Mutating a minibinder against a hemerythrin domain protein

The surface covered by the binder was a mostly helical patch of leucine, isoleucine, alanine and valine, bordered by arginines. It belonged to a hemerythrin HHE cation binding domain-containing protein from Rhodobacterales. Every structure here was modeled and every verdict on binding predicted, with nothing measured.

Target sequence: MCPQIDQPPPRDDGTRPVDLRRYGNPLDALAADHYRQRLILADLERLAASIDRDNDDVAALLMHIEIEMPMHTLDEDEDLFPLLRRRAAPEDRMDRLLARLDAEHDSIKALAAEVRDILRGVLAGDMPGDRTPLHGFTSAYRRHMILENAVLLSLARARLTQADLADLRSRMAARRGLDLALETGPREDRNAQ

Starting binder, 90 residues: MEKKNYTIEEKETDSGIKYVEATLDNGITLTLDPEIDIESYLRSSDDGDDISVEVFNDDFDKIGSALLDAKQYRAFSDALLEMLDLLEEM

The predicted pose of the binder on its target:
């Protein structure tokens, strides 16, 4: 058997919040979240470098910081990490990895609060005197996502069973208030009279 | 005695941009700077499990890859943690 050359999973273009309903595998949805988050970080860096910004763009960044990012973090803290702890092999050193990611979530949350205050000020017509918190946040979050993409998600794909993935997807859907018809097959004959 | 299965060097481009480079015991080299992204994917085959590590630029073009066995992936994971700490300090 010849090994196949893997391709990265397809990803959204990142311009809209990830729609969990379009993903059968929730780990692909989390990866799509990470792709969108990198685009958001690039936008924050541009804001840090320039004061000439459309308020609609700043409001979109604020929506991400206040709504999307906390939801993604809860998907990981409340749903993914407990599953990984149950499935980890000793060689994974999962406790060490998750302890670090948990600590990074805490520090990123504190940095996000500073970013939120800056963005709210910009929307109110204030010009931030010190934009260093934007750089601190983007740098920390970029490093955090590298660790998740390079280590966490790979371990998750290796360790989680199909039943675990269905459970994860269901819990993420519940957090969003989504009523998922999670049958991903062809359109069924559900209108048979 | 603590023996690492990798080495790390702090480096600088001609234009003054600092970055970090890790070299694993098998000679595989990984670079990390603020604009690079890294993803990995488990590849399963009849011969066992390997991990594909892929490196992307800011435009999400793949600019490098390596296929690691379990021991090499563990060294990579350890190196990555140290590289991320060093990058934060730079």
């Amino acid at each position: 058997m010849c090994p196949q050359i893997d391709q990265p999973p397809p990803r959204d273009d990142g311009t809209r919040p990830v729609d969990l309903r379009r993903y059968g595998n929730p780990l692909d949805a989390l990866a799509a979240d990470h792709y969108r988050q990198r685009l958001i970080l690039a936008d924050l860096e541009r804001l840090a470098a320039s004061i000439d910004r459309d308020n609609d763009d700043v409001a979109a960044l604020l929506m991400h910081i206040e709504i999307e990012m906390p939801m993604h973090t809860l998907d990981e803290d409340e749903d993914l990490f407990p599953l990984l702890r149950r499935r980890a092999a000793p060689e994974d050193r999962m406790d060490r990895l998750l302890a670090r990611l948990d600590a990074e979530h805490d520090s990123i949350k504190a940095l996000a609060a500073e970013v939120r205050d800056i963005l709210r000020g910009v929307l109110a017509g204030d010009m931030p005197g010190d934009r260093t918190p934007l750089h601190g946040f983007t740098s920390a979050y970029r490093r955090h996502m590298i660790l998740e993409n390079a280590v966490l998600l790979s371990l998750a794909r290796a360790r989680l069973t199909q039943a675990d993935l269905a459970d994860l997807r269901s819990r993420m859907a519940a957090r969003r208030g989504l009523d998922l018809a999670l049958e991903t097959g062809p359109r069924e004959d559900r209108n048979a009279q | 005695m603590e023996k690492k299965n990798y080495t790390i060097e702090e480096k600088e481009t001609d234009s003054g941009i600092k970055y970090v480079e890790a070299t694993l015991d098998n000679g595989i080299t990984l670079t990390l700077d603020p604009e690079i992204d890294i993803e990995s994917y488990l590849r399963s085959s009849d011969d066992g499990d390997d991990i594909s590590v892929e490196v992307f630029n800011d435009d999400f073009d793949k600019i490098g890859s390596a296929l690691l066995d379990a021991k090499q992936y563990r060294a990579f994971s350890d190196a990555l943690l140290e590289m991320l700490d060093l990058l934060e300090e730079m």

The binder's helix 1 laid F76, L80, L81 and L84 across target I146, L147 and A150, while its D78 and D85 paired with target R93 and R100. On strand 4, binder S40 made a backbone-to-backbone hydrogen bond with target N149. Each step was compared with the parent sequence, the best design up to that point.

Step 1. L84Q was flagged as probably binding far more loosely than the parent sequence. On helix 1, the leucine had rested against target R143, I146 and L147. Glutamine added a hydrogen bond to the R143 backbone but lost I146, which suggested that a polar bond was a poor exchange for nonpolar coverage here.

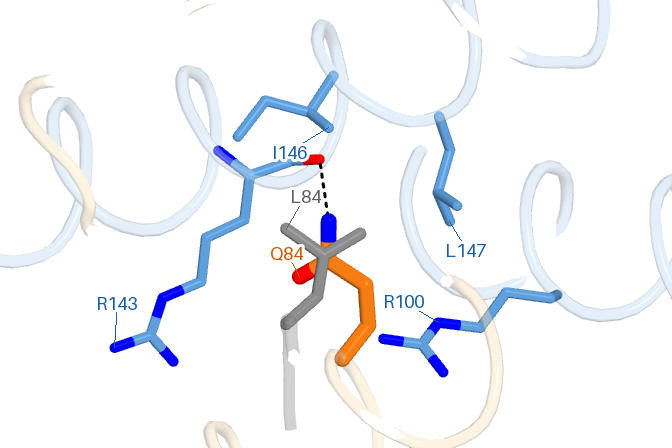
L84Q beside target R100, R143, I146 and L147, with the old side chain gray, the new one orange and target residues blue. Dashes in these pictures mark polar contacts in a single prediction; the discussion ignores those that don't recur across predictions.

Step 2. The sequence containing R74F/L80F/L81R was predicted to bind far more loosely. The original helix residues had met target R93, I146 and the R100/L147 pair, respectively. The variant could not be placed reliably, so its contacts were unknown. Crowding by the rings or repulsion from target R100 was plausible, but no single mutation could be blamed.

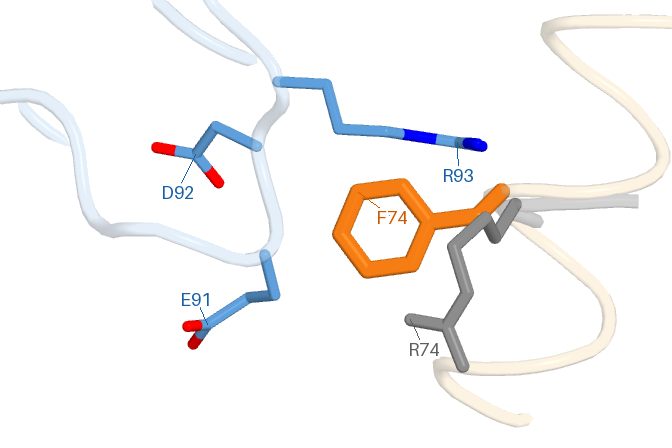
R74F near target E91, D92 and R93, with the variant overlaid on the parent's pose.

Step 3. E39N/L42M/L81E was worth a look, because it left predicted binding about where it was. On strand 4, binder N39 gave up the salt bridge to target R11, while M42 settled against target A150. On the helix, E81 traded contact with target L147 for salt bridges to R96 and R100. Gains and losses may have canceled, and the parent sequence was kept.

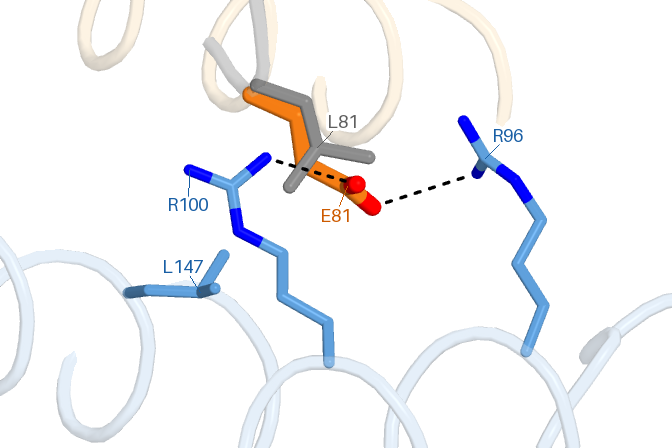
L81E with target R96, R100 and L147.

Step 4. If E21R/E39S/F60E was applied, binding was expected to go down. Binder position 21, on strand 2, had no lasting contact in either form. Serine at 39 lost both target R11 and N149, and loop residue 60 exchanged aromatic packing against target Y35 and R38 for a salt bridge to R38. The new ion pair apparently did not cover the combined cost.

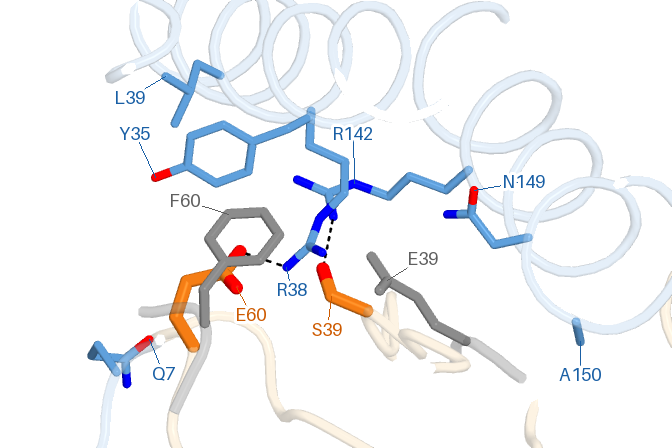
F60E and E39S among target Y35, R38, R142, N149 and A150.

Step 5. E35D/D46E/L84T was flagged as probably looser than the parent sequence. In the binder's loops, residue 35 still only grazed the target, and residue 46 let go of target M1. Binder T84 hydrogen-bonded to target R100 and kept L147, but lost R143 and I146. This echoed step 1, although the loop mutations may have contributed.

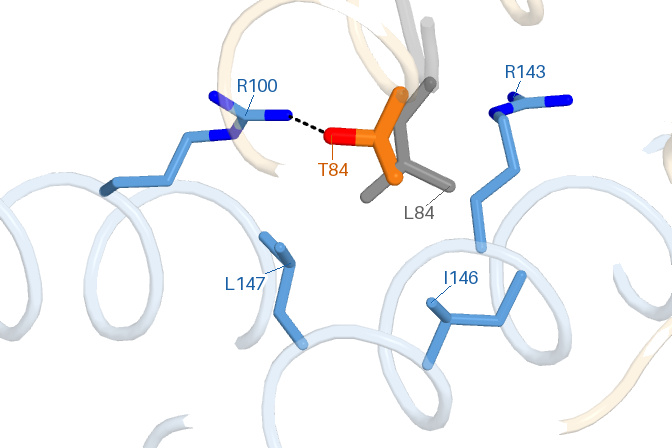
L84T facing target R100, R143, I146 and L147.

Step 6. The sequence containing E39D bound more loosely in the model. The shorter acid kept the salt bridge to target R11 and hydrogen-bonded to target N149, where glutamate had packed against it. Charge alone therefore seemed insufficient, but the contacts did not clearly explain the decline.

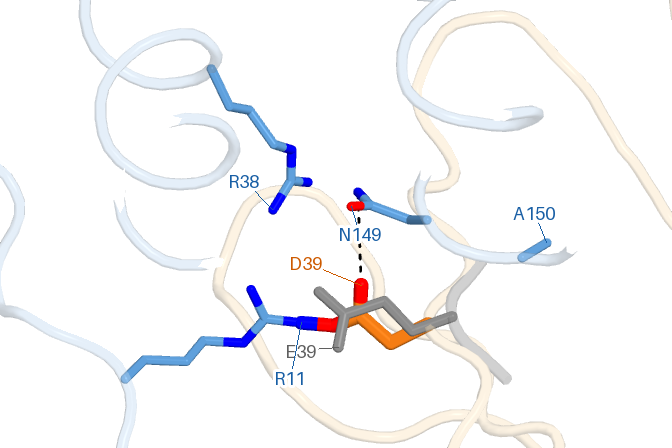
E39D with target R11, R38, N149 and A150.

Step 7. D46W was worth a look, because it greatly impaired predicted binding. The loop aspartate had touched target M1, whereas tryptophan lay against target R157 and A158. The binder shifted, gaining some contacts but separating its D37 from target R38 and its I38 from target A150. Accommodating the large ring may have cost those anchors.

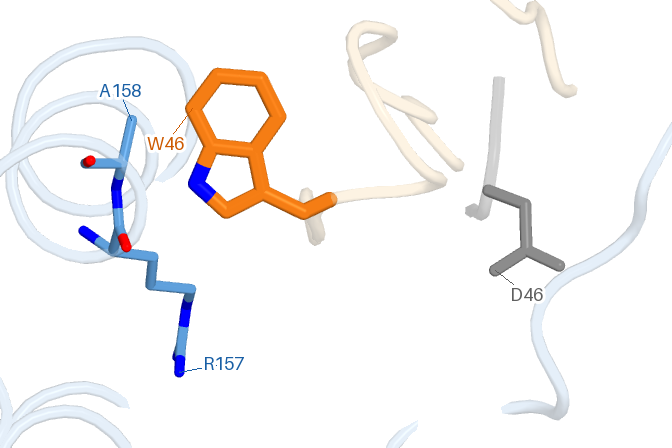
D46W near target R157 and A158, with the old binder overlaid on the new pose.

Step 8. If Y73L/S77V/L81Y was applied, binding was expected to fall steeply. In the parent's helix, Y73 had hydrogen-bonded to the backbone of target A150, S77 had brushed target V151, and L81 had covered target R100 and L147. No trustworthy arrangement emerged for the variant, so the lost hydroxyl at 73 and the added bulk at 81 were only possible causes.

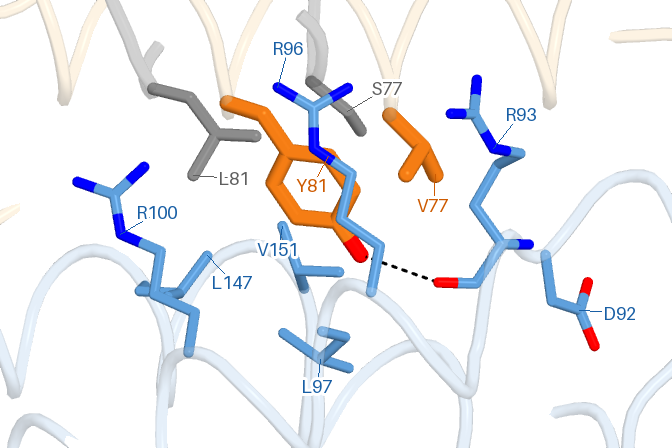
L81Y and S77V among target R93, R96, R100, L147 and V151.

Step 9. E54D was flagged as probably indistinguishable from the parent sequence. Neither acid held a stable target contact from this site on strand 5, which likely made the shortening harmless. The starting design remained the parent.

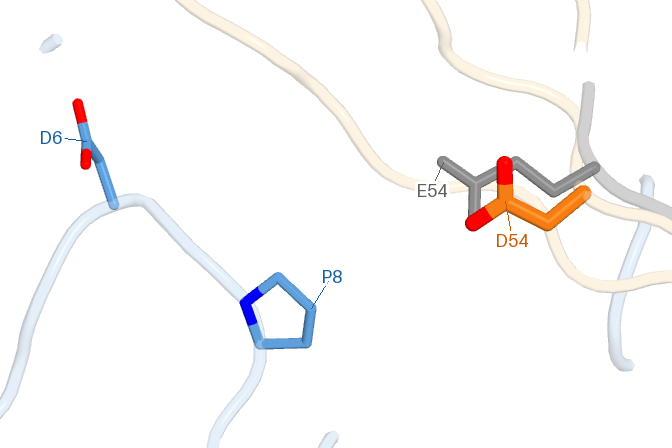
E54D with target D6 and P8.

Step 10. The sequence containing R43Y was predicted to bind about as tightly as before. On strand 4, arginine had skimmed target I5 and D6, and tyrosine leaned more fully on I5. That contact near the target's N-terminus seemed to add little, and the mutation was dropped.

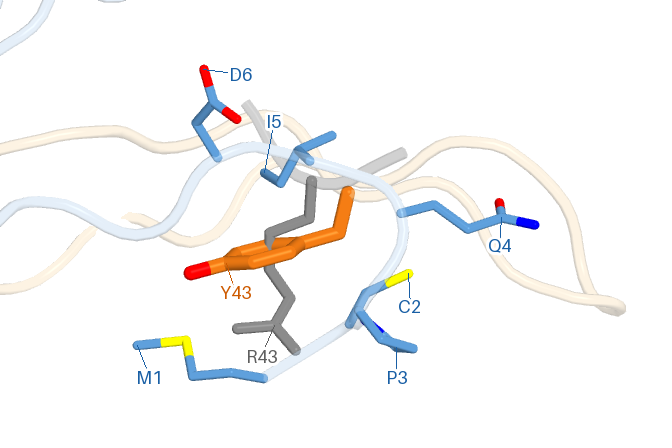
R43Y beside target residues M1 through D6.

Step 11. S77Q was worth a look, because it improved predicted binding. Serine on helix 1 had scarcely reached target V151, while the longer glutamine packed against it. Binder L80 also gained target L147, though binder R74 eased away from target R93. Glutamine probably filled a gap beside the nonpolar patch. S77Q was carried into the parent sequence.

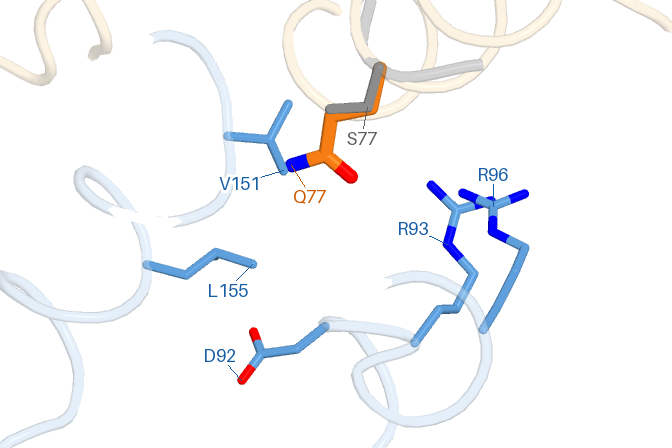
S77Q among target D92, R93, R96, V151 and L155.

Step 12. If F56Y was applied to the new parent, binding was expected to stay flat. The strand 5 phenylalanine had no persistent partner, and tyrosine only grazed target R11, apparently too lightly to matter. F56 was retained.

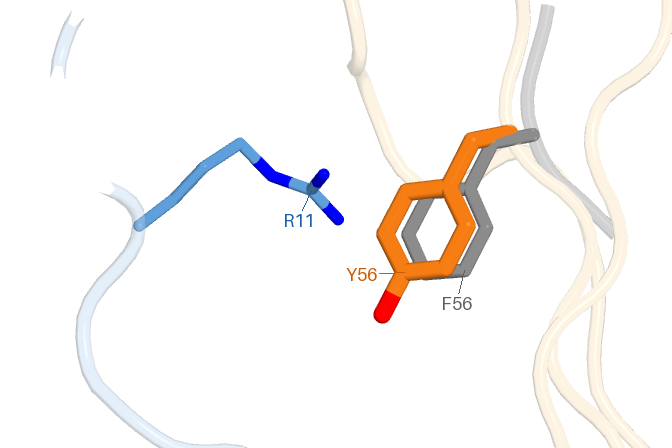
F56Y near target R11.

Step 13. S44I was flagged as probably far looser than the parent sequence. Serine on strand 4 had lightly touched target D6, and isoleucine instead met target S154 in a shifted pose. Despite new contacts elsewhere, binder D37, E39 and S40 lost their packing against target R38, N149 and A150, respectively. Loosening that stretch likely outweighed the gains, and the parent stood.

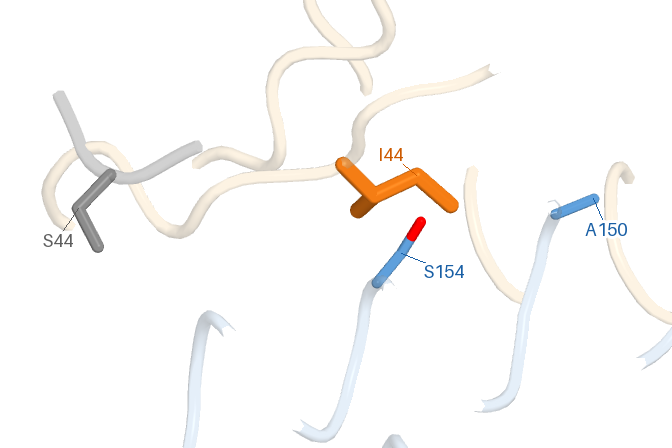
S44I near target A150 and S154, with the old binder overlaid on the new pose.

Step 14. The sequence containing Y73T/F76L/L81E was predicted to bind far more loosely. Both helix aromatics had engaged target A150, and binder L81 had sat against target R100 and L147. The variant's placement was too uncertain to read contacts from. Since L81E had been tolerated in step 3, suspicion fell on the lost rings, though the accompanying mutations differed.

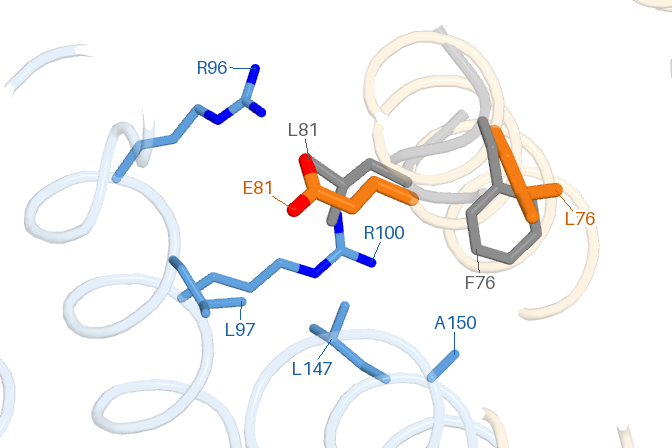
L81E and F76L near target R96, R100, L147 and A150, with the variant overlaid on the parent's pose.

Step 15. P34E/S44I/R74Q was worth a look, because it improved predicted binding. The loop proline had only brushed target R142, whereas glutamate hydrogen-bonded to target S139 and formed a salt bridge with R143. Binder I44 left target D6 for A158 and R159. On the helix, Q74 turned glancing contacts with target E91 and R93 into packing and removed a positive charge near R93. Binder S40 gained a hydrogen bond to target S154, while binder Y73 lost its bond to target A150. S44I alone had been harmful, so its effect appeared to depend on its companions. All three mutations entered the parent sequence, with their separate shares unknown.

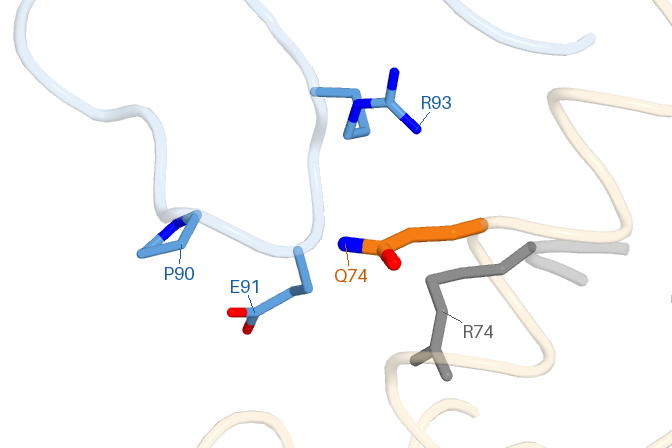
R74Q beside target P90, E91 and R93.

Step 16. If L81M was applied, binding was expected to drop sharply. Methionine kept leucine's contacts with target R96, R100 and L147 and added L97, but the binder moved. Its E34 lost the bonds to target S139 and R143, and its D37 lost a hydrogen bond to target N149. The longer side chain may have displaced the helix at the loop's expense. L81 was kept.

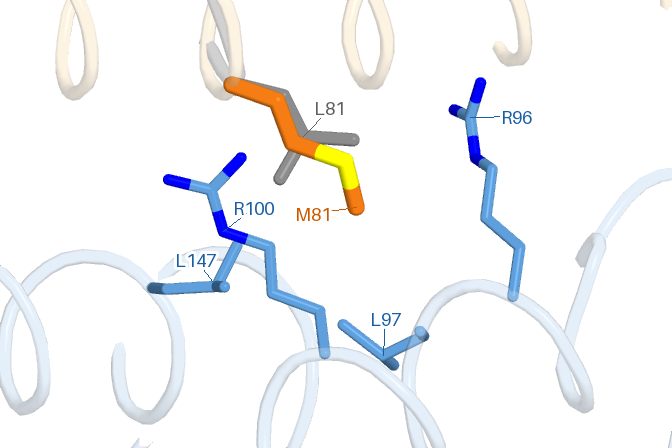
L81M among target R96, L97, R100 and L147.

Step 17. I51T was flagged as probably far looser than the parent sequence. The strand 5 isoleucine had made only marginal contact with target E91, and threonine had no steady partner. Yet binder D37, E39 and S40 lost polar links to target N149, R11 and S154, respectively. The local contact could not explain so large an effect; a disturbance of the binder's own packing was one possibility. The mutation was discarded.

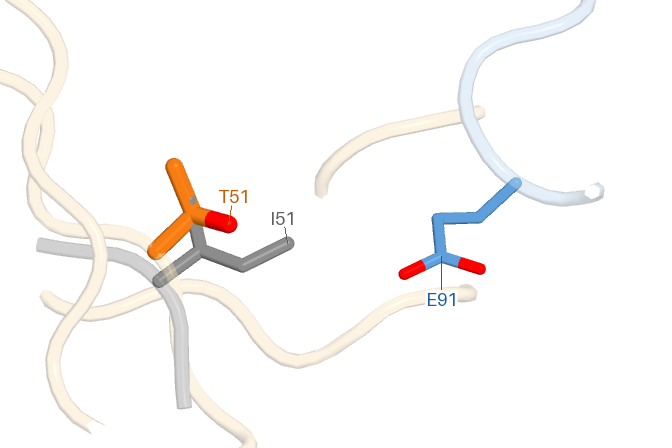
I51T near target E91.

The best design came from step 15, carried P34E/S44I/R74Q/S77Q, and was predicted to bind far better than the start, with a confidently modeled interface.

Final binder: MEKKNYTIEEKETDSGIKYVEATLDNGITLTLDEEIDIESYLRISDDGDDISVEVFNDDFDKIGSALLDAKQYQAFQDALLEMLDLLEEM

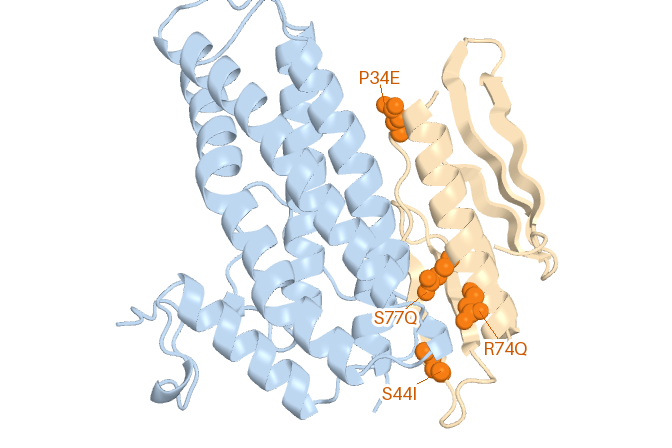
The final complex, with the target pale blue, the binder pale orange and the side chains that differ from the start as orange spheres.

The predictions favored a binder helix with leucines at 81 and 84 over the target's I146/L147 patch, and a glutamine at 77 long enough to reach target V151. Variants replacing binder Y73 or F76 fared badly, though always alongside other mutations. Around this center, the favored design answered the target's arginines with acids: binder D37 and D58 to R38, E39 to R11, D78 to R93 and R96, and D85 to R100. Binder S40 held strand 4 against the backbone of target N149 and A150. Glutamate at binder 34, isoleucine at 44 and neutral glutamine at 74 were favored as a set.

On the binder, the predictions disfavored polar residues at 84, methionine at 81, a shorter acid at 39 and threonine at 51. They also went against tryptophan at 46 and isoleucine at 44 without its companions, where new local packing came with a shifted binder and lost contacts along its residues 37 to 40.